User: A glutamate on one of this target's helices sits beside a patch of aromatic and aliphatic side chains. The target is a thioesterase domain-containing protein from the Terrabacteria group, and the binder is a nanobody.

Target: MVEGAFPFAIRQRVRFAETDLQGVVYYANYLVYAEVGRIAYLRELGVAYEDLTAQGLDFTIGEASVRYHAPLRFDEEFDVRVRVGTIRRVSWAFEYAIDRADGLRCADASTVQVILARPSQKAARIPQRLRAALAAA

Starting nanobody: QVQLVESGGGLVQAGGSLRLSCAASRSKYVFFRMGWYRQAPGKQRELVADIRSIGRTDYADSVKGRFTIARDNAKNTAYLQMNSLKPEDTAVYYCNANPLANSTEKLWGQGTQVTVSS

In silico complex, binder last:
């Protein structure tokens, strides 16, 4: 299981539509939970997604991974914890912990975000304001 | 069963300094926000200062330039350095925290008395 401090967390609740025939959260929806945490954390860092698009930039997910430890079920509360991982020239990682409200680790996740220049759709450098916010986090 | 453990209050002459501490016991998670409220006799409780896990701070106008809030995320501990204290700062100071960015759960310490004599 991923250890260490996560400076940010947001509480969520499993919705009916997120569960599968086996009565647990369908495995792919953990990436959607990660996305909720990612966007909220960028906003907390003062570098919201909207700020990027206003500068003619965007990002795409270049890599994603999830490791599953325990199921989540309909109507359970859980926390999406987010921290900054490796920062590179055009990309950075977020690491996630998805914990049930009682503290049980349900999943670990990671995503790599790659900055794109909007007109060309080519990889571009992380803007300095975003890089500084990620590094200070 | 997380508790906020407060320390650092006391009696001090006007112009003096005190440092308050607030530690979150039994938490393995970094708290989103930690801070202090104060309440003087016969008055409503008011925000003094708070600090987010990312270091962002807010201060009441009455304490700007005199008080500084800081935190140690590894220890889940916040500190309030109170300089140039005035008799008007006399109050019970309560540590307060929000564990999550969107938490409705709020944690309160038991309070510590700060008394500033003229």
């Amino acid at each position: 299981m991923v250890e260490g401090a996560f400076p940010f967390a947001i509480r969520q609740r499993v919705r009916f539509a997120e569960t599968d025939l086996q009565g647990v959260v369908y495995y792919a929806n953990y990436l959607v939970y990660a996305e909720v945490g990612r966007i909220a954390y960028l906003r907390e860092l003062g570098v919201a997604y909207e700020d990027l698009t206003a500068q003619g930039l965007d990002f795409t997910i270049g890599e994603a991974s999830v490791r599953y430890h325990a199921p989540l079920r309909f109507d359970e509360e859980f926390d999406v914890r987010v921290r900054v991982g490796t920062i590179r020239r055009v990309s950075w990682a977020f690491e996630y912990a998805i914990d049930r409200a009682d503290g049980l680790r349900c999943a670990d996740a990671s995503t790599v975000q790659v900055i794109l220049a909007r007109p060309s759709q080519k990889a571009a450098r992380i803007p300095q304001r975003l890089r500084a916010a990620l590094a200070a986090a | 069963q997380v508790q906020l453990v407060e320390s650092g209050g006391g009696l001090v002459q006007a112009g003096g300094s005190l440092r308050l501490s607030c530690a979150a016991s039994r938490s393995k998670y970094v708290f989103f926000r930690m801070g202090w409220y104060r309440q003087a006799p016969g008055k409503q409780r008011e925000l003094v200062a708070d600090i987010r896990s990312i270091g962002r701070t807010d201060y009441a106008d009455s304490v700007k330039g005199r008080f500084t809030i800081a935190r140690d995320n590894a220890k889940n501990t916040a500190y309030l350095q109170m300089n140039s204290l005035k008799p008007e700062d006399t109050a019970v100071y309560y540590c307060n925290a929000n564990p999550l960015a969107n938490s409705t759960e709020k944690l309160w310490g038991q309070g510590t008395q700060v008394t500033v004599s003229s």

What does the site look like?

Advisor: That glutamate is the target's E44, next to L45. Nearby, its A5, F6 and P7 form a loop leading into a strand from F8 to Q12, with D79 and R81 on another strand. Numbering is sequential along each chain, not by an antibody scheme. All structures and binding effects here are computed from modelled interfaces, not measured. Each mutant is compared with the reference, the best design so far.

User: Does K28N+Y29K, in the binder's CDR1, damage the interface?

Advisor: Yes, predicted binding suffers. In the reference, Y29 lies against the target's R81 and hydrogen-bonds to its D99, while K28 only grazes its G103. The mutant has no reliable pose. A lysine near R81 could be repelled, but either change may be responsible.

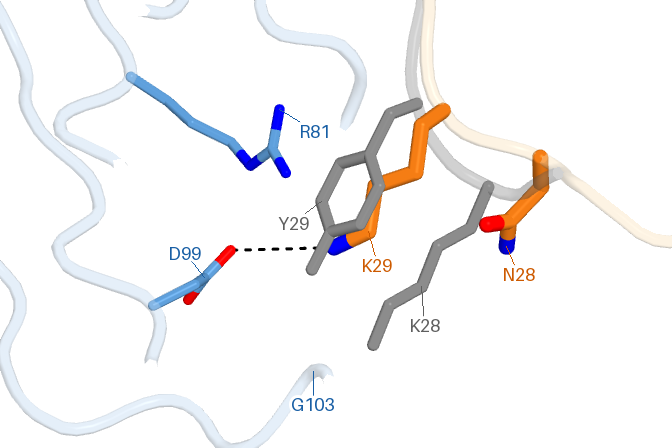
K28N+Y29K near the target's R81, D99 and G103, with old side chains gray, new ones orange and target residues blue. Here and below, any dashes link polar atoms that lie close in one sampled model; only those that persist from model to model count as bonds in the text.

User: Is F32Y, also in CDR1, a stronger binder than the reference or a weaker one?

Advisor: A weaker one, by prediction. The binder's F32 rests against the target's F8 and E44, and with tyrosine the model cannot settle on a placement. The added hydroxyl may lack room or a hydrogen-bond partner.

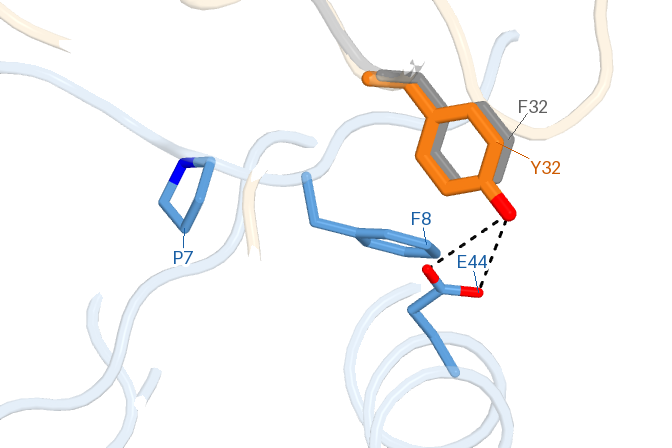
F32Y beside the target's P7, F8 and E44.

User: Does V30S+N102Q strengthen binding?

Advisor: No, predicted binding gets weaker. The binder's V30, in CDR1, covers the target's A5, F6 and P7. N102, in CDR3, touches the target's I10 and R11 and hydrogen-bonds to the R11 backbone. The mutant's pose is uncertain. Serine offers less nonpolar surface and glutamine may overshoot the backbone, but their effects cannot be separated.

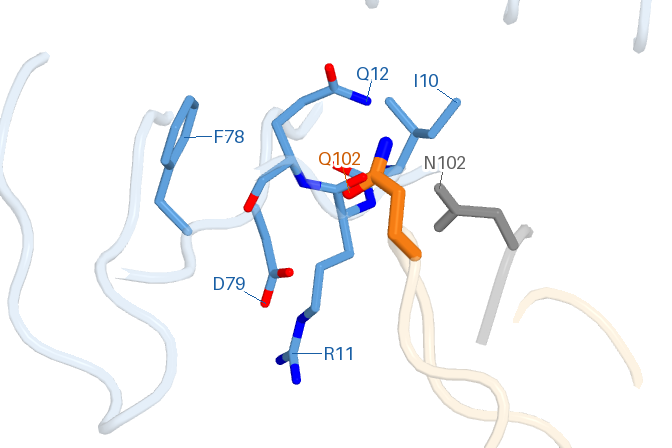
N102Q laid onto the reference pose, near the target's I10, R11 and Q12.

User: True or false: V30I+R56K changes predicted binding very little.

Advisor: False; predicted binding improves, and this mutant becomes the reference. The binder's I30 meets the same target residues as valine, A5, F6 and P7, and its extra carbon may fill the space better. In CDR2, R56 hydrogen-bonds to the target's E44 backbone, whereas K56 makes no lasting contact. This comparison alone cannot apportion the gain.

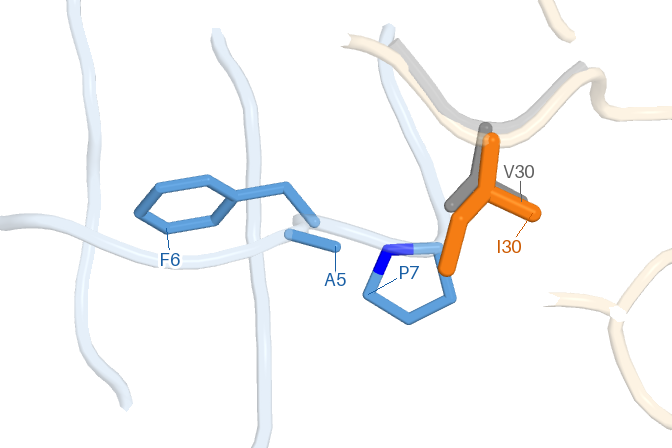
V30I against the target's A5, F6 and P7.

User: True or false: A101D, in CDR3, would cost the binder some predicted binding.

Advisor: True, a great deal is predicted to be lost. The binder's A101 nestles against the target's F8 and forms a backbone-to-backbone hydrogen bond with its A9. Aspartate leaves no dependable pose. Such a close approach probably has little room for a larger, charged side chain that must shed water.

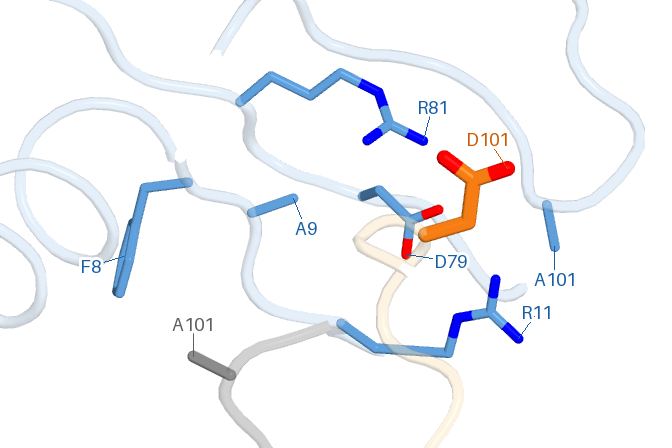
A101D laid onto the reference pose, near the target's F8, A9 and R11.

User: Characterise the effect of the neighbouring change, L100D.

Advisor: Very unfavourable: predicted binding drops sharply. The binder's L100 spreads over the target's A9, R11 and D79, and the mutant cannot be placed with confidence. Although aspartate could in principle pair with R11, it likely gives up too much packing surface and brings negative charge toward D79.

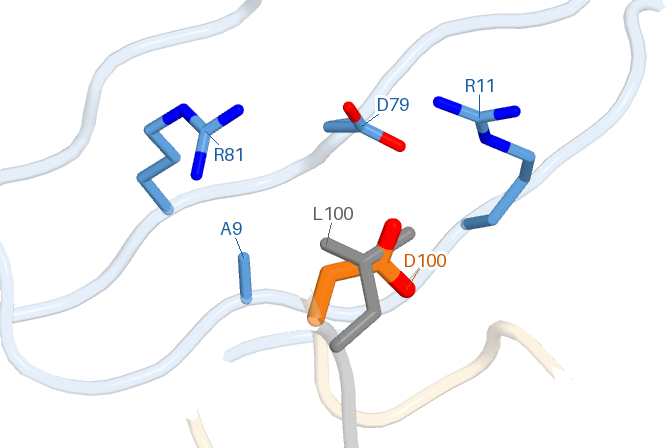
L100D laid onto the reference pose, among the target's A9, R11, D79 and R81.

User: Does the reversion I30V damage the interface?

Advisor: Yes, binding likely suffers. The binder's I30 reaches the target's A5, F6 and P7, while valine in this mutant holds only P7. Since K56 stays in place, this isolates a contribution from isoleucine, probably through fuller coverage of that nonpolar loop.

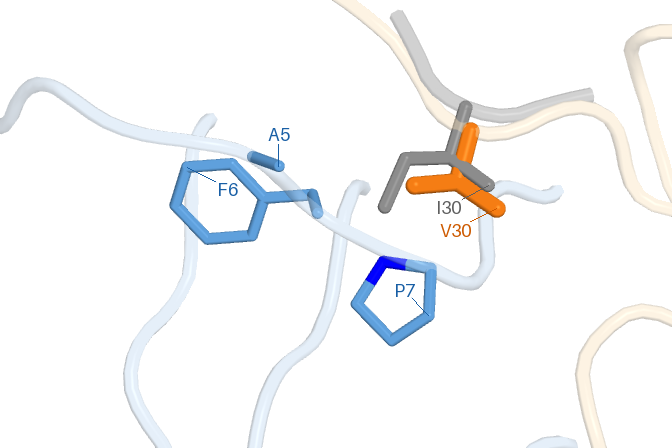
I30V at the target's A5, F6 and P7.

User: Which better describes K28S, a stronger binder or a weaker one?

Advisor: A much weaker one, in the prediction. The binder's K28 merely brushes the target's G103, yet with serine no trustworthy pose emerges. The contacts do not explain so large a loss.

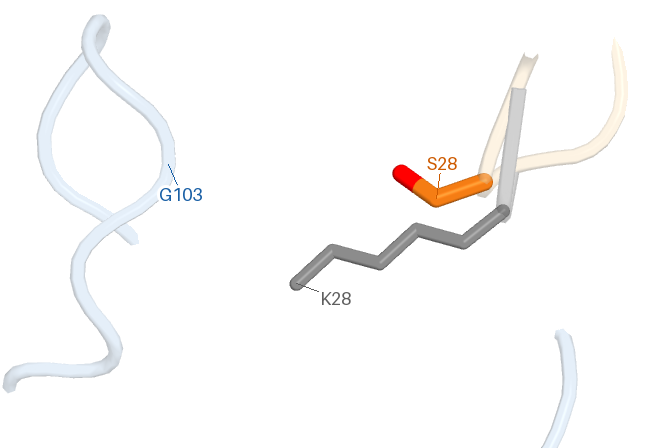
K28S near the target's G103.

User: Does R52Y, in CDR2, strengthen binding?

Advisor: No, computed binding gets far weaker. The binder's R52 lies along the target's E44 and forms a salt bridge with it. The tyrosine mutant has no well-defined placement, plausibly because a neutral, rigid ring cannot replace a flexible cation at that carboxylate.

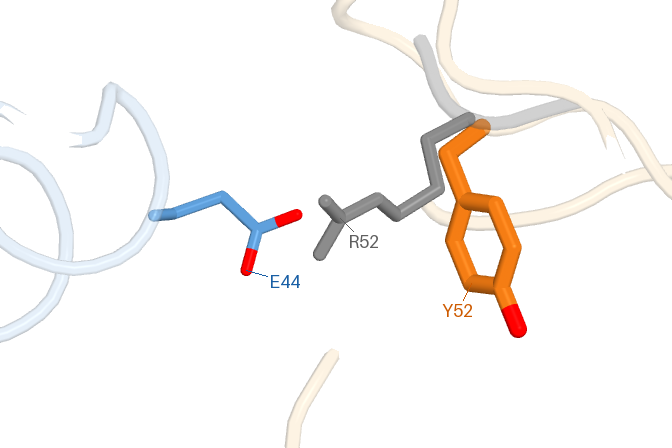
R52Y opposite the target's E44.

User: True or false: L100P+N102R changes predicted binding very little.

Advisor: False; predicted binding deteriorates severely. With no convincing pose, neither the binder's L100 packing on the target's A9, R11 and D79 nor the N102 bond to the R11 backbone has a clear replacement. Proline could distort CDR3 right beside the backbone pairing at A101, and arginine could repel R11. Either or both may matter.

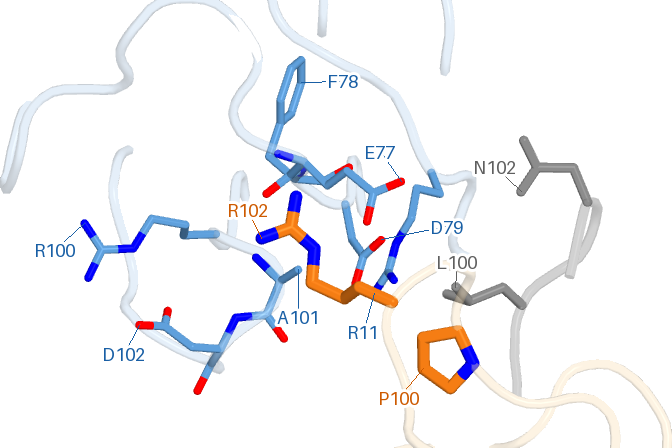
L100P+N102R laid onto the reference pose, near the target's R11, E77, F78 and D79.

User: True or false: I30S would cost some predicted binding.

Advisor: True, the expected loss is large. The binder's I30 covers the target's A5, F6 and P7, whereas serine leaves the pose unresolved. Isoleucine outranks valine, and small, polar serine fares worst, which suggests this loop rewards hydrophobic bulk.

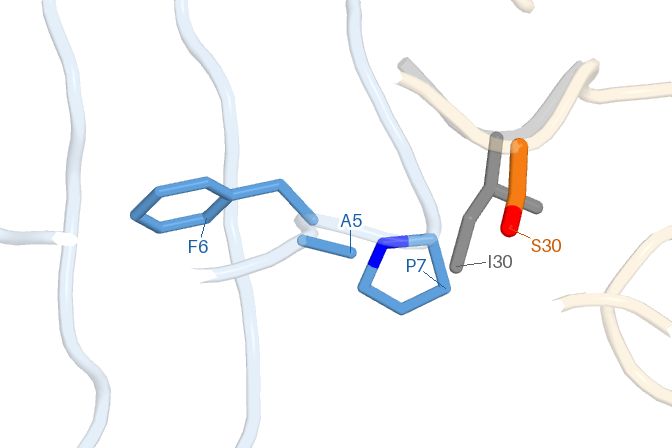
I30S laid onto the reference pose, by the target's A5, F6 and P7.

User: Characterise the effect of I30P+S53R+I54R.

Advisor: Strongly unfavourable: modelled binding suffers badly. Besides I30 on the target's loop, this replaces two CDR2 residues: S53, which touches the target's P7 and hydrogen-bonds to its backbone, and I54, which leans on its E44 and L45. The mutant finds no credible pose. Arginines may crowd this largely nonpolar area and proline may bend CDR1, but no single change can be blamed.

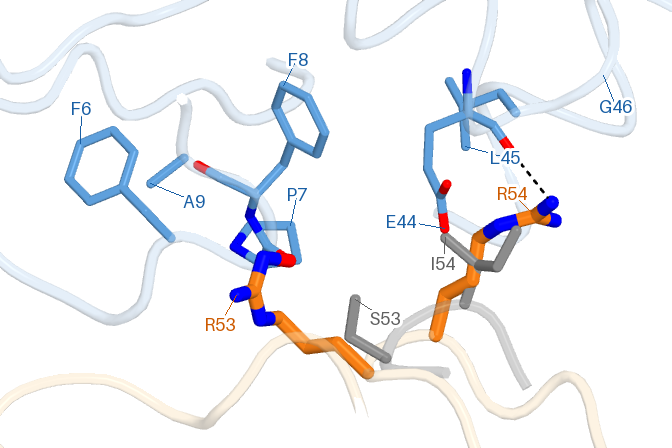
S53R and I54R near the target's P7, F8, E44 and L45.

User: Does F32I+I54T+A101T damage the interface?

Advisor: Yes, binding likely suffers heavily. In the reference, the binder's F32 and A101 both touch the target's F8, A101 pairs with its A9 backbone, and I54 meets its L45. The mutant's position is indeterminate. Losing the ring, making position 54 more polar and adding a branch at 101 could each contribute.

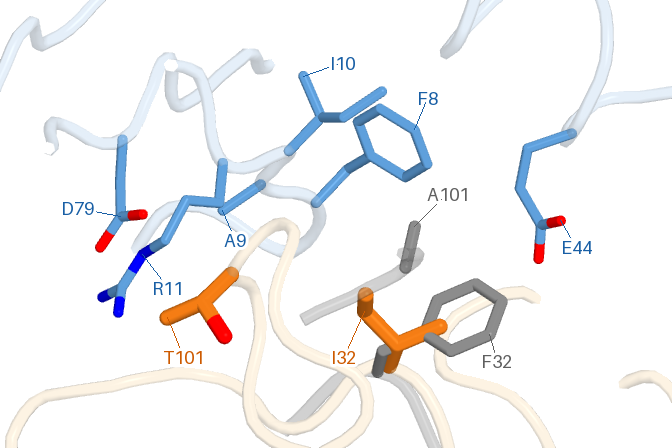
F32I and A101T laid onto the reference pose, around the target's F8, A9 and E44.

User: Is F32Y+A101Q a stronger binder or a weaker one?

Advisor: A far weaker one, as modelled. Both binder residues that flank the target's F8 grow and become more polar, and no reliable pose remains. F32Y alone is already unfavourable in the starting design. Glutamine may add crowding at the backbone bond to the target's A9, consistent with every larger residue tried at 101.

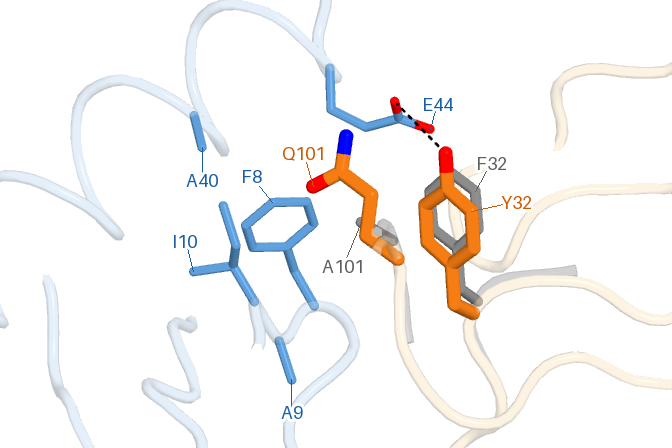
F32Y+A101Q near the target's F8, A9, I10 and E44.

User: Does L100Y strengthen binding?

Advisor: Yes, it strengthens predicted binding and becomes the reference. Like leucine, the binder's Y100 lies on the target's A9 and R11. It gives up the D79 contact but adds a hydrogen bond to R11, and the binder's K28 gains one to the target's G103 backbone. A broad ring with a polar tip seems to suit this partly charged surface, offering coverage that aspartate and proline lack.

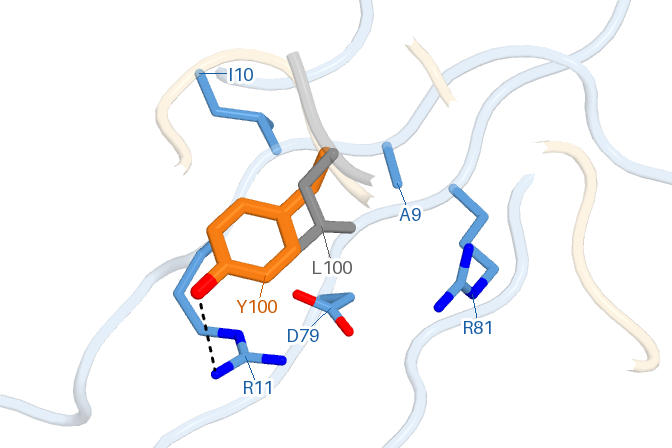
L100Y beside the target's A9, I10, R11, D79 and R81.

User: True or false: I54L+P99R changes predicted binding very little.

Advisor: False; predicted binding improves, making this the reference. The binder's L54 keeps isoleucine's contacts with the target's E44 and L45 and also reaches its P7 and Y41. Position 99, in CDR3, has no steady contact as either proline or arginine. Meanwhile, Y100 gains packing against the target's I10 and D79 and a hydrogen bond to D79, while the K28 bond to G103 and the N102 packing on R11 disappear. Leucine's branching may fit better, or removing proline may let CDR3 resettle; neither is tested alone.

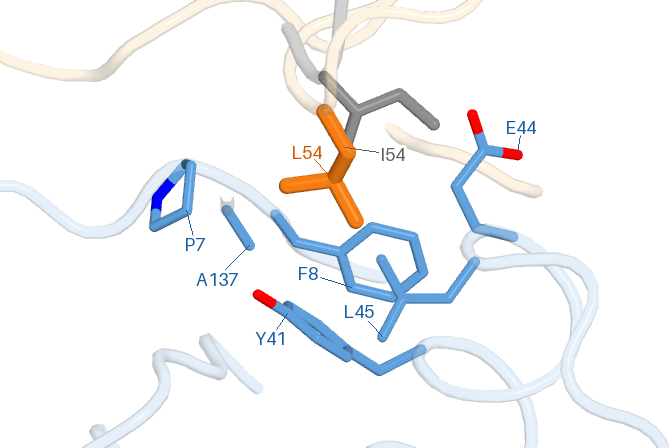
I54L among the target's P7, F8, Y41, E44 and L45.

User: True or false: Y29E+F31L+S103T would cost some predicted binding.

Advisor: False; it gains predicted binding and becomes the reference. The binder's E29 still lies against the target's R81, trading tyrosine's hydrogen bond to the target's D99 for a salt bridge with R81, though it also nears the like-charged D79. In CDR1, neither F31 nor L31 makes steady contact. In CDR3, T103 just skims the target's R11, where serine has no lasting contact. The salt bridge is a plausible source of the gain, but it is not isolated.

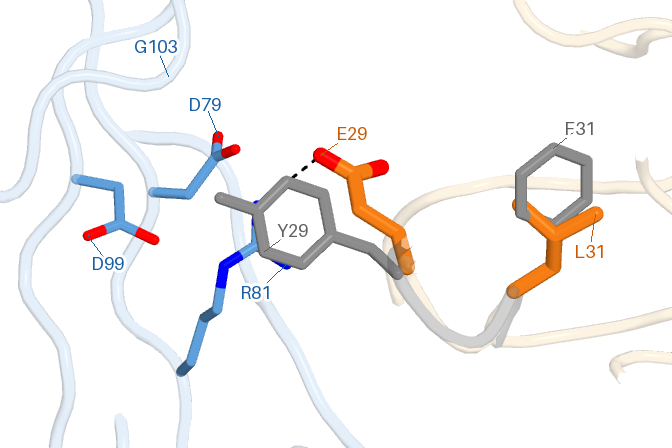
Y29E and F31L near the target's D79, R81, D99 and G103.

User: Which design is best overall?

Advisor: That last mutant, which carries Y29E+V30I+F31L+I54L+R56K+P99R+L100Y+S103T. Its predicted binding is far better than the starting design's, and its modelled interface is confident. In it, the binder's K56 hydrogen-bonds to the target's E44 backbone, and L54 also touches the target's F8.

Final sequence: QVQLVESGGGLVQAGGSLRLSCAASRSKEILFRMGWYRQAPGKQRELVADIRSLGKTDYADSVKGRFTIARDNAKNTAYLQMNSLKPEDTAVYYCNANRYANTTEKLWGQGTQVTVSS

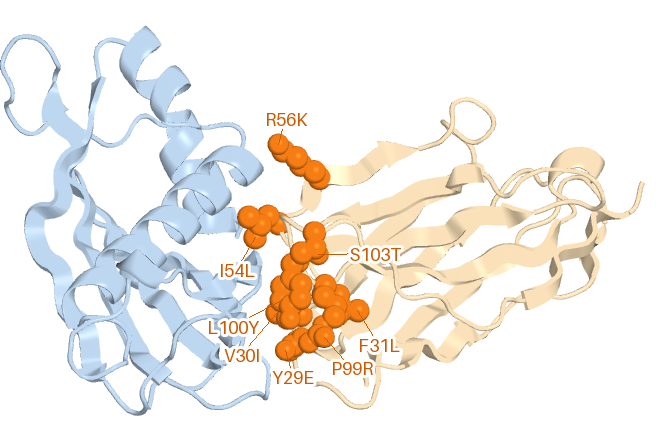
The final complex, with the target pale blue, the binder pale orange and side chains that differ from the start as orange spheres.

User: What does this target want from a binder?

Advisor: The predictions favour nonpolar coverage of the target's A5 to F8 stretch and adjacent helix, using isoleucine at binder position 30, phenylalanine at 32 and, less certainly, leucine at 54. Around that, they favour R52 pairing with the target's E44 and a small S53 bonding to its P7 backbone.

Along the target's strand, they favour a tiny A101 that permits backbone pairing with A9, N102 bonding to the R11 backbone, and Y100, whose ring packs while it hydrogen-bonds to R11 and D79. Glutamate at 29 appears to suit the target's R81, though the evidence for it, as for S53 and N102, comes from combined changes.

The predictions argue against shrinking position 30, enlarging 101, adding a hydroxyl at 32, putting aspartate at 100 or losing the charge at 52. They also favour keeping K28, although its slight contact does not reveal why.